# Designing a minibinder against FlgN

The target was the FlgN protein from Verrucomicrobiota: MDPAKTEAILREHVRLCSDLHELFIEEGQMMRSSGAPPTEEFLEKKKGFVTVLDKGLELLRKINESGEPVPRGLEPLVKECRDKIMKLMIVDRENERLLLKNSLPPKMKEAYAKVAPGQVARAYGKFAK

The starting design was a 67-residue minibinder: MKVTVDKQIRFKLMLAQLYLMIIENGKKLNKKQKKLFGKLIKNLVGEEDDKLDDEVFEVIVADWEKQ

In silico complex, binder last:
């Protein structure tokens, strides 16, 4: 694949993750302050990302299908993209816990406490350095 | 409805991370990573098994921490 096309795909994915990260952070803040699930308006915004993420995934798949190594000058961009997705995955797990806490009877909340929090804490600590 | 949207986004983020791991590691996945990648691809509709999600997350975190 043309290196310029690969760079454009990775940069677009970084922008997509940055936009989604802002939405995830806002969602968590709303749930923490309200004690309630997110609004329908927020859900519509998130739903719009489903299609956009599918398009991004198709483009990442095409990079892999080319069989060529990513140019050495683009390795930092690949790492940036991975770091942004990792931040999203961490916030997503935090938001899931908040949603479950606010939506479940106390007894069921205890059952969900068996999630492996050490892995999340370890990943979070790496970002904090 | 929120659960379905969240599960779809989570699936796509995990899959994107696995694609980027392949890109970064020169298509070298170990046996465990290949098995999990195959399971994730087969679960295309986002009907998620909580154990599969945690297992994939663990693999992603472990690889990411090596950077």

The site was mostly helical, with nonpolar target residues such as F24, L53, L60, I85 and M89 alongside charged ones such as R61, R82, D92 and E96. The binder laid helix 1 along this surface and set helix 3 against the target's M86 and M89.

Every structure and outcome here was computed by a predictive model, not measured in an assay. Each candidate made swaps in the running best binder and was compared with it.

## 1. Positions 13 and 24

Swapping L to G at position 13 and E to Q at position 24 was predicted to be helpful. Glycine gave up leucine's packing against target F24, I85 and L88, while glutamine replaced a salt bridge to target R82 with a hydrogen bond. Binder I9 now reached target F24, but the contacts did not readily explain the gain. Both swaps entered the running best.

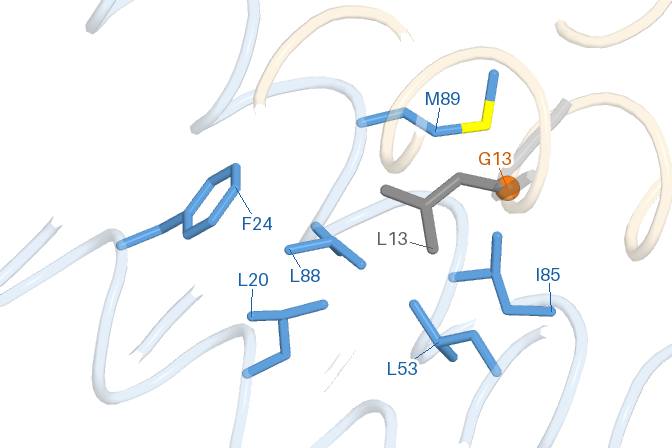
L to G at position 13, with the old side chain in gray, the new residue in orange and target residues, including F24, I85 and L88, in blue. Dashes in these pictures mark polar contacts in a single prediction; some don't hold up in repeat predictions, and the text doesn't count them.

## 2. Positions 16 and 20

Together, A to Y at position 16 and L to E at position 20 were predicted to be very harmful. The alanine had grazed target H13, L57, L60 and I85, and the leucine had rested against target L60, C81 and R82. No reliable pose emerged, so crowding by the ring and burial of a charge were only possible explanations.

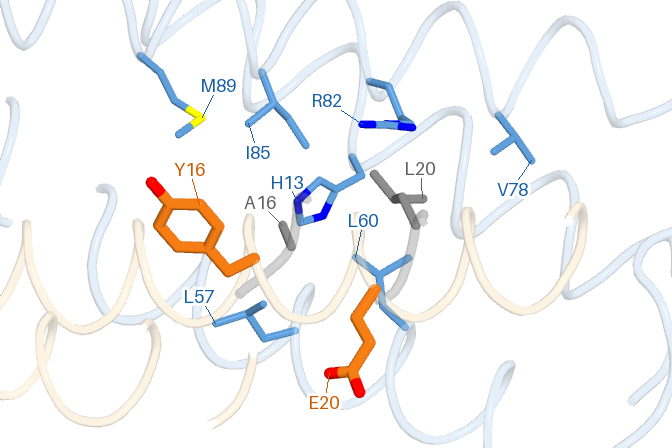
A to Y at position 16 and L to E at position 20, laid onto the earlier pose near target H13, L60, R82 and I85.

## 3. Positions 22 and 60

This candidate, I to T at position 22 with I to L at position 60, was predicted to be harmful. The smaller threonine kept little of isoleucine's contact with target N64, whereas position 60 still met target M89. That suggested position 22 as the cause, though neither swap was tried alone.

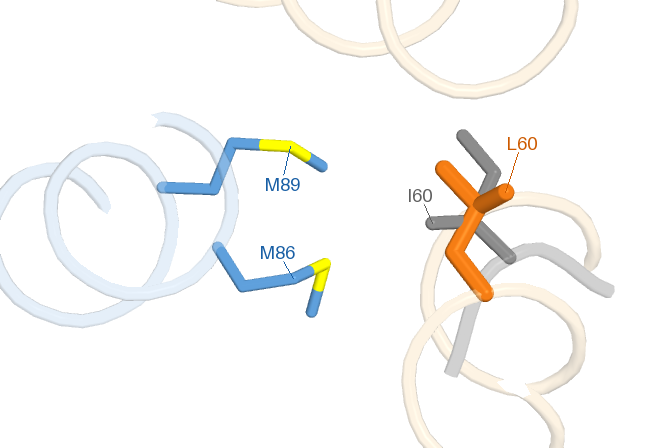
I to L at position 60, beside target M86 and M89.

## 4. Positions 1, 13 and 61

M to S at position 1, G to L at position 13 and V to K at position 61 were jointly predicted to be helpful. Leucine regained target F24, I85 and L88, plausibly filling nonpolar space that glycine had left open. Serine only brushed target L43, and lysine lay against target M86 as valine had. All three swaps were carried forward, their separate contributions unknown.

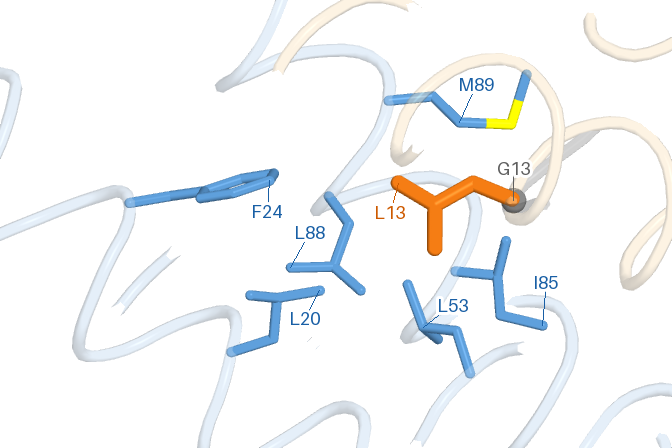
G to L at position 13, among target F24, I85 and L88.

## 5. Positions 24 and 64

A harmful effect was predicted for Q to H at position 24 with W to Y at position 64. Histidine kept the hydrogen bond to target R82 and added contact with target E75. Tyrosine, like tryptophan, bonded to target D83 and touched target M86. With so much preserved, the contacts left the decline unexplained.

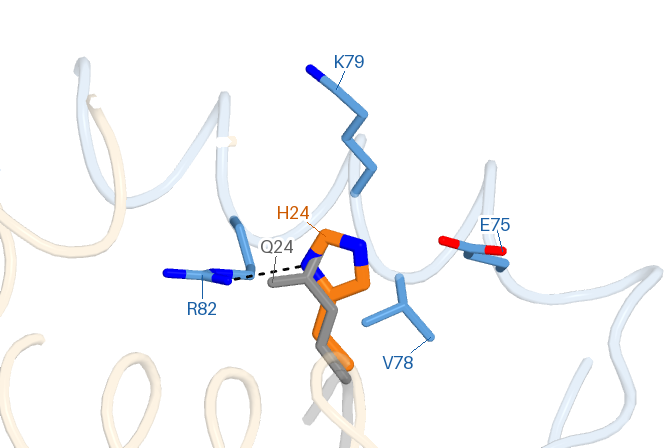
Q to H at position 24, near target E75, V78 and R82.

## 6. Positions 10, 57 and 63

Combining R to Q at position 10, F to M at position 57 and D to L at position 63 was predicted to be severely harmful. Arginine's salt bridges to target D92 and E96 gave way to a hydrogen bond with D92. Position 57 lost its packing against target M86, M89 and R93, and position 63 its salt bridge to target R82. The pose shifted, perhaps because both contacting helices lost anchors at once.

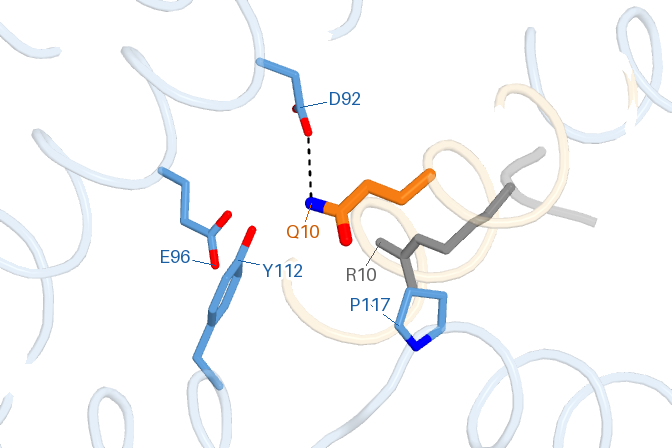
R to Q at position 10, with target D92, E96, Y112 and P117.

## 7. Positions 13 and 17

The swaps L to I at position 13 and Q to E at position 17 were predicted to be harmful. Isoleucine kept target F24 and L88 but exchanged target I85 for target L20. Glutamate formed a salt bridge with target R82 in place of glutamine's hydrogen bonds. Isoleucine's branching may have fitted less well, or the new charge may have sat poorly beside nonpolar target I85 and M89.

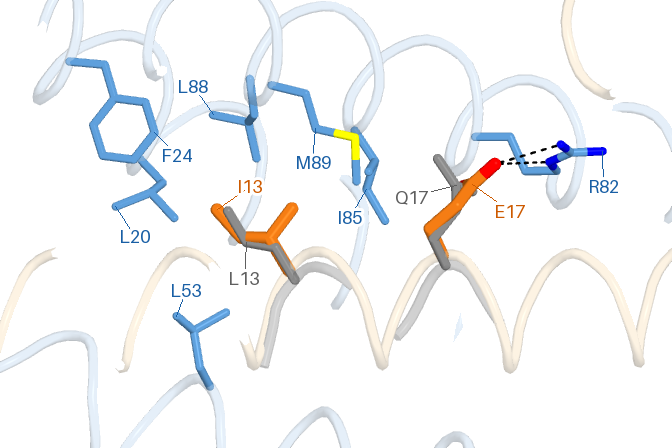
L to I at position 13 and Q to E at position 17, with target F24, R82, I85 and L88.

## 8. Positions 8 and 17

Q to K at position 8 and Q to M at position 17 were predicted to be harmless, with no real gain, and were not kept. Position 8 still touched target V50. Methionine lost the hydrogen bonds to target R82 but lay against target R82, I85 and M86, suggesting that nonpolar contact could stand in for them.

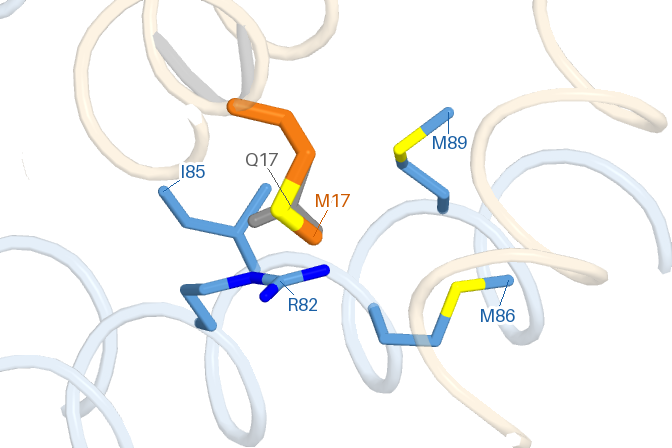
Q to M at position 17, beside target R82, I85 and M86.

## 9. Positions 24 and 61

Pairing Q to Y at position 24 with K to V at position 61 was predicted to be harmful. Tyrosine spread across target V78, K79 and R82 without glutamine's hydrogen bond, and binder Q17 and M21 also lost contacts with that arginine. Valine still met target M86. The ring may have disturbed the network around target R82, although losing the lysine could also have mattered.

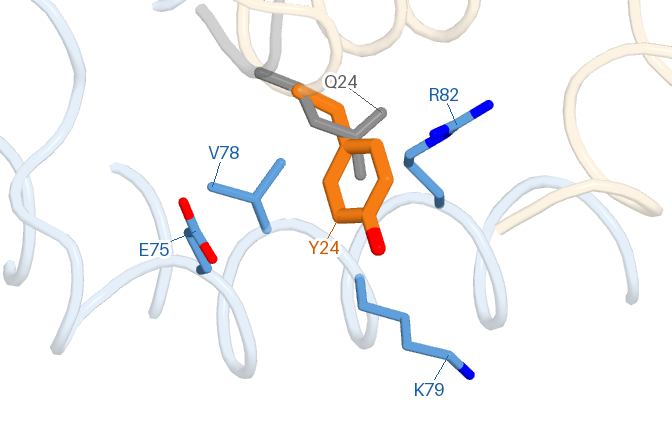
Q to Y at position 24, near target V78, K79 and R82.

## 10. Positions 17 and 27

The prediction for Q to Y at position 17 with K to S at position 27 was neutral, so the running best stood. Tyrosine stayed against target R82 and I85 without glutamine's hydrogen bonds, and serine dropped lysine's bond to the backbone of target N64. Position 17 again seemed to accept an uncharged replacement that preserved its packing.

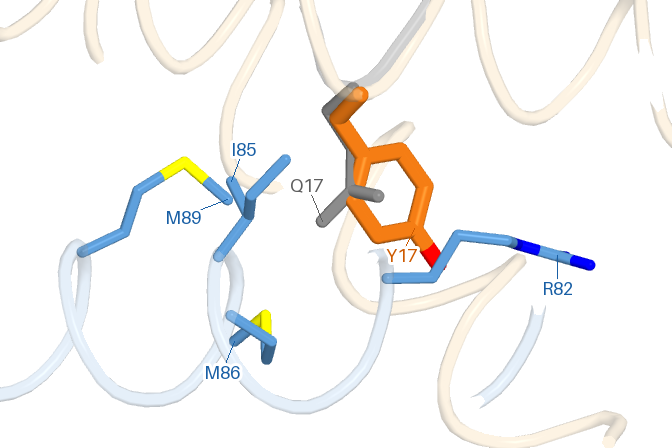
Q to Y at position 17, beside target R82 and I85.

## 11. Positions 57 and 63

Swapping F to R at position 57 and D to M at position 63 was predicted to be very harmful. The ring's contacts with target M86, M89 and R93 vanished, as did the salt bridge to target R82, and the binder shifted. This echoed candidate 6 with binder R10 intact, implying that binder F57, D63 or both held helix 3 in place.

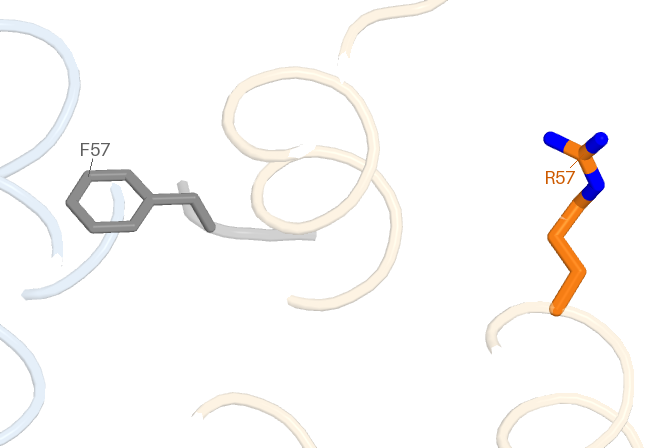
F to R at position 57, with the old binder laid onto the new pose and no target residue close enough to draw.

## 12. Positions 10, 53 and 67

R to H at position 10, D to Y at position 53 and Q to D at position 67 were predicted to be harmful as a set. Histidine offered a hydrogen bond to target D92 where arginine had made salt bridges to target D92 and E96. Position 53 lost a faint contact with target R93, and position 67 its hydrogen bond to target D83. A short, mostly neutral histidine probably suited the acidic patch less well, but the other swaps may have contributed.

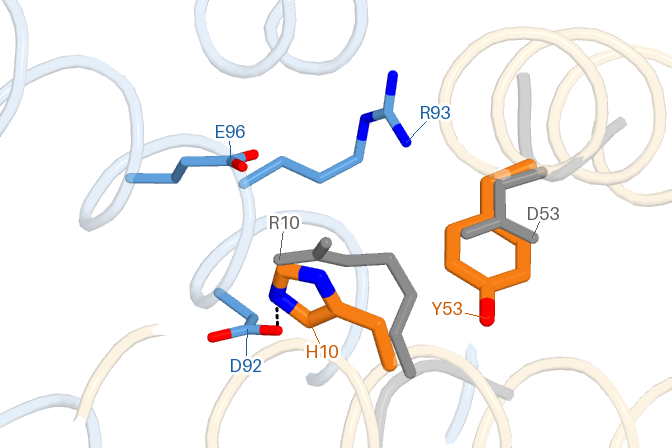
R to H at position 10 and D to Y at position 53, with target D92, R93 and E96.

## 13. Positions 2, 13 and 53

The predicted effect of K to Y at position 2, L to W at position 13 and D to V at position 53 was harmful. Tyrosine bonded to the backbone of target T39 but forfeited the salt bridge to target E27. Tryptophan left target F24 and I85 and reached target M89 and D92, perhaps being too large for leucine's niche. Position 53 remained marginal to the interface.

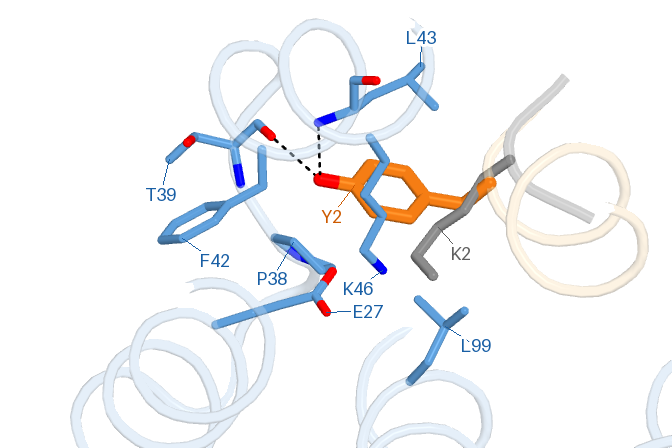
K to Y at position 2, among target E27, P38, T39 and K46.

## 14. Positions 16 and 54

A to S at position 16 with D to N at position 54 was predicted to be harmless but no better, and neither was retained. Serine, little larger than alanine, added a hydrogen bond to target H13. Asparagine reduced the salt bridge with target R93 to a hydrogen bond. Both effects may have been small, or they may have cancelled.

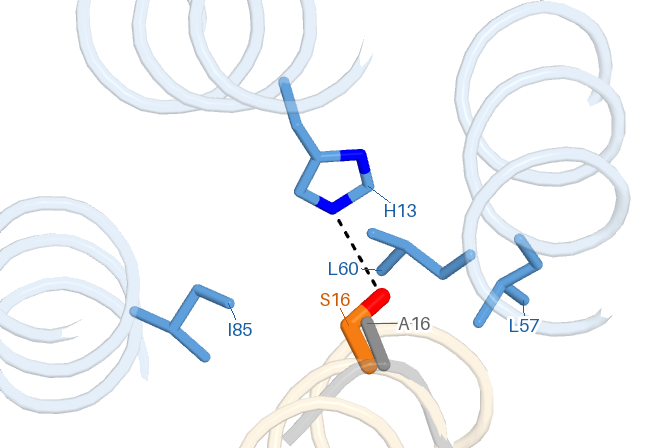
A to S at position 16, near target H13, L57, L60 and I85.

## 15. Positions 16, 20 and 22

Changing A to V at position 16, L to V at position 20 and I to V at position 22 was predicted to be harmful. Binder V16 pressed against target L57, L60 and I85, which alanine had only skimmed, while the other valines kept their predecessors' partners. Binder L13 lost target I85. Added bulk at 16 may have nudged the helix, or the shorter side chains may have packed less fully.

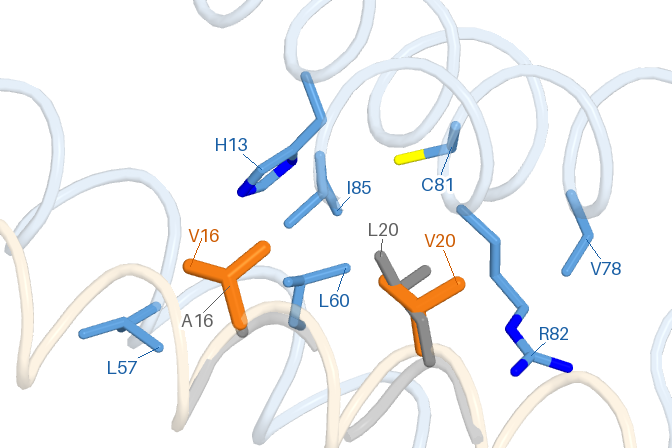
A to V at position 16 and L to V at position 20, with target L57, L60, C81 and I85.

## 16. Positions 22 and 27

I to Y at position 22, made with K to E at position 27, was predicted to be harmful. Tyrosine still touched target N64, but glutamate lost lysine's hydrogen bond to that residue's backbone. Candidate 10 had shed the same bond at no net cost, so the bulky ring or the reversed charge seemed a likelier cause.

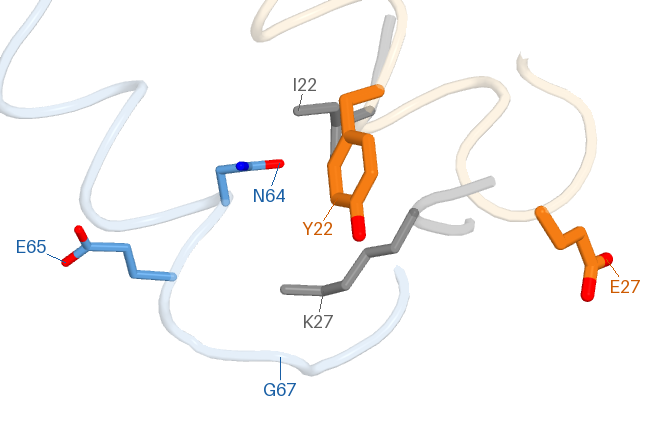
I to Y at position 22 and K to E at position 27, near target N64, E65 and G67.

## 17. Positions 19 and 37

Together, Y to E at position 19 and F to E at position 37 were predicted to be helpful. Binder E19 gave up tyrosine's contact with target L57 but added a salt bridge to target R61 and a further hydrogen bond to target N64. Position 37, in helix 2, had no lasting target contact before or after. Charge pairing was therefore a plausible explanation, though not an isolated one. Both swaps were kept.

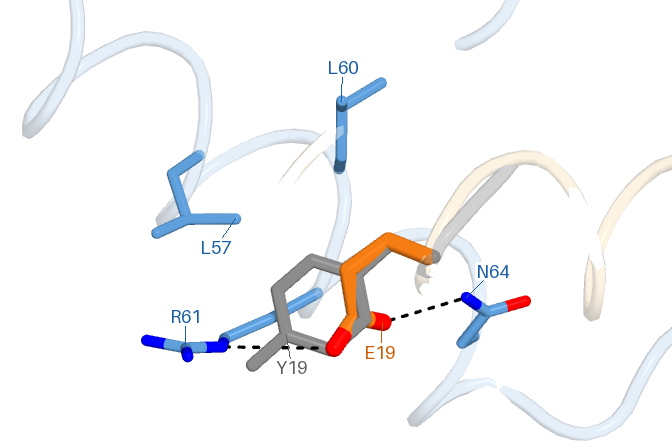
Y to E at position 19, with target L57, L60, R61 and N64.

## The resulting design

Candidate 17 was the best overall: SKVTVDKQIRFKLMLAQLELMIIQNGKKLNKKQKKLEGKLIKNLVGEEDDKLDDEVFEVIKADWEKQ

It carried M to S at position 1, Y to E at position 19, E to Q at position 24, F to E at position 37 and V to K at position 61, with leucine restored at position 13. Its interface was modelled with confidence and predicted to be far better than the starting one.

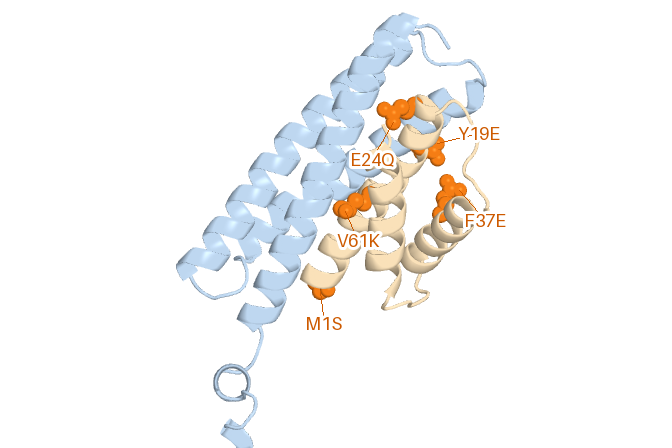
The final complex, with the target in pale blue, the binder in pale orange and side chains that differ from the start as orange spheres.

## What this target wanted from a binder

Because swaps always came in groups, these preferences were inferences. Along binder helix 1, the predictions favored a closely fitted nonpolar center: leucine at 13 against target F24, I85 and L88, a small residue at 16, leucine at 20 against target L60 and C81, and isoleucine at 22. Around it they favored matched polar partners: lysine at 2 for target E27, arginine at 10 for target D92 and E96, glutamate at 19 for target R61, and glutamine at 24 for target R82. Position 17 accepted glutamine, methionine or tyrosine.

On binder helix 3, the predictions favored phenylalanine at 57 against target M86 and M89, aspartate at 63 for target R82 and, less clearly, lysine at 61.

They argued most strongly against replacing positions 57 and 63 together, and against combining a large ring at 16 with a charge at 20. Candidates with rings at 24, isoleucine or tryptophan at 13, or a shorter, uncharged residue at 10 were also predicted to fare worse.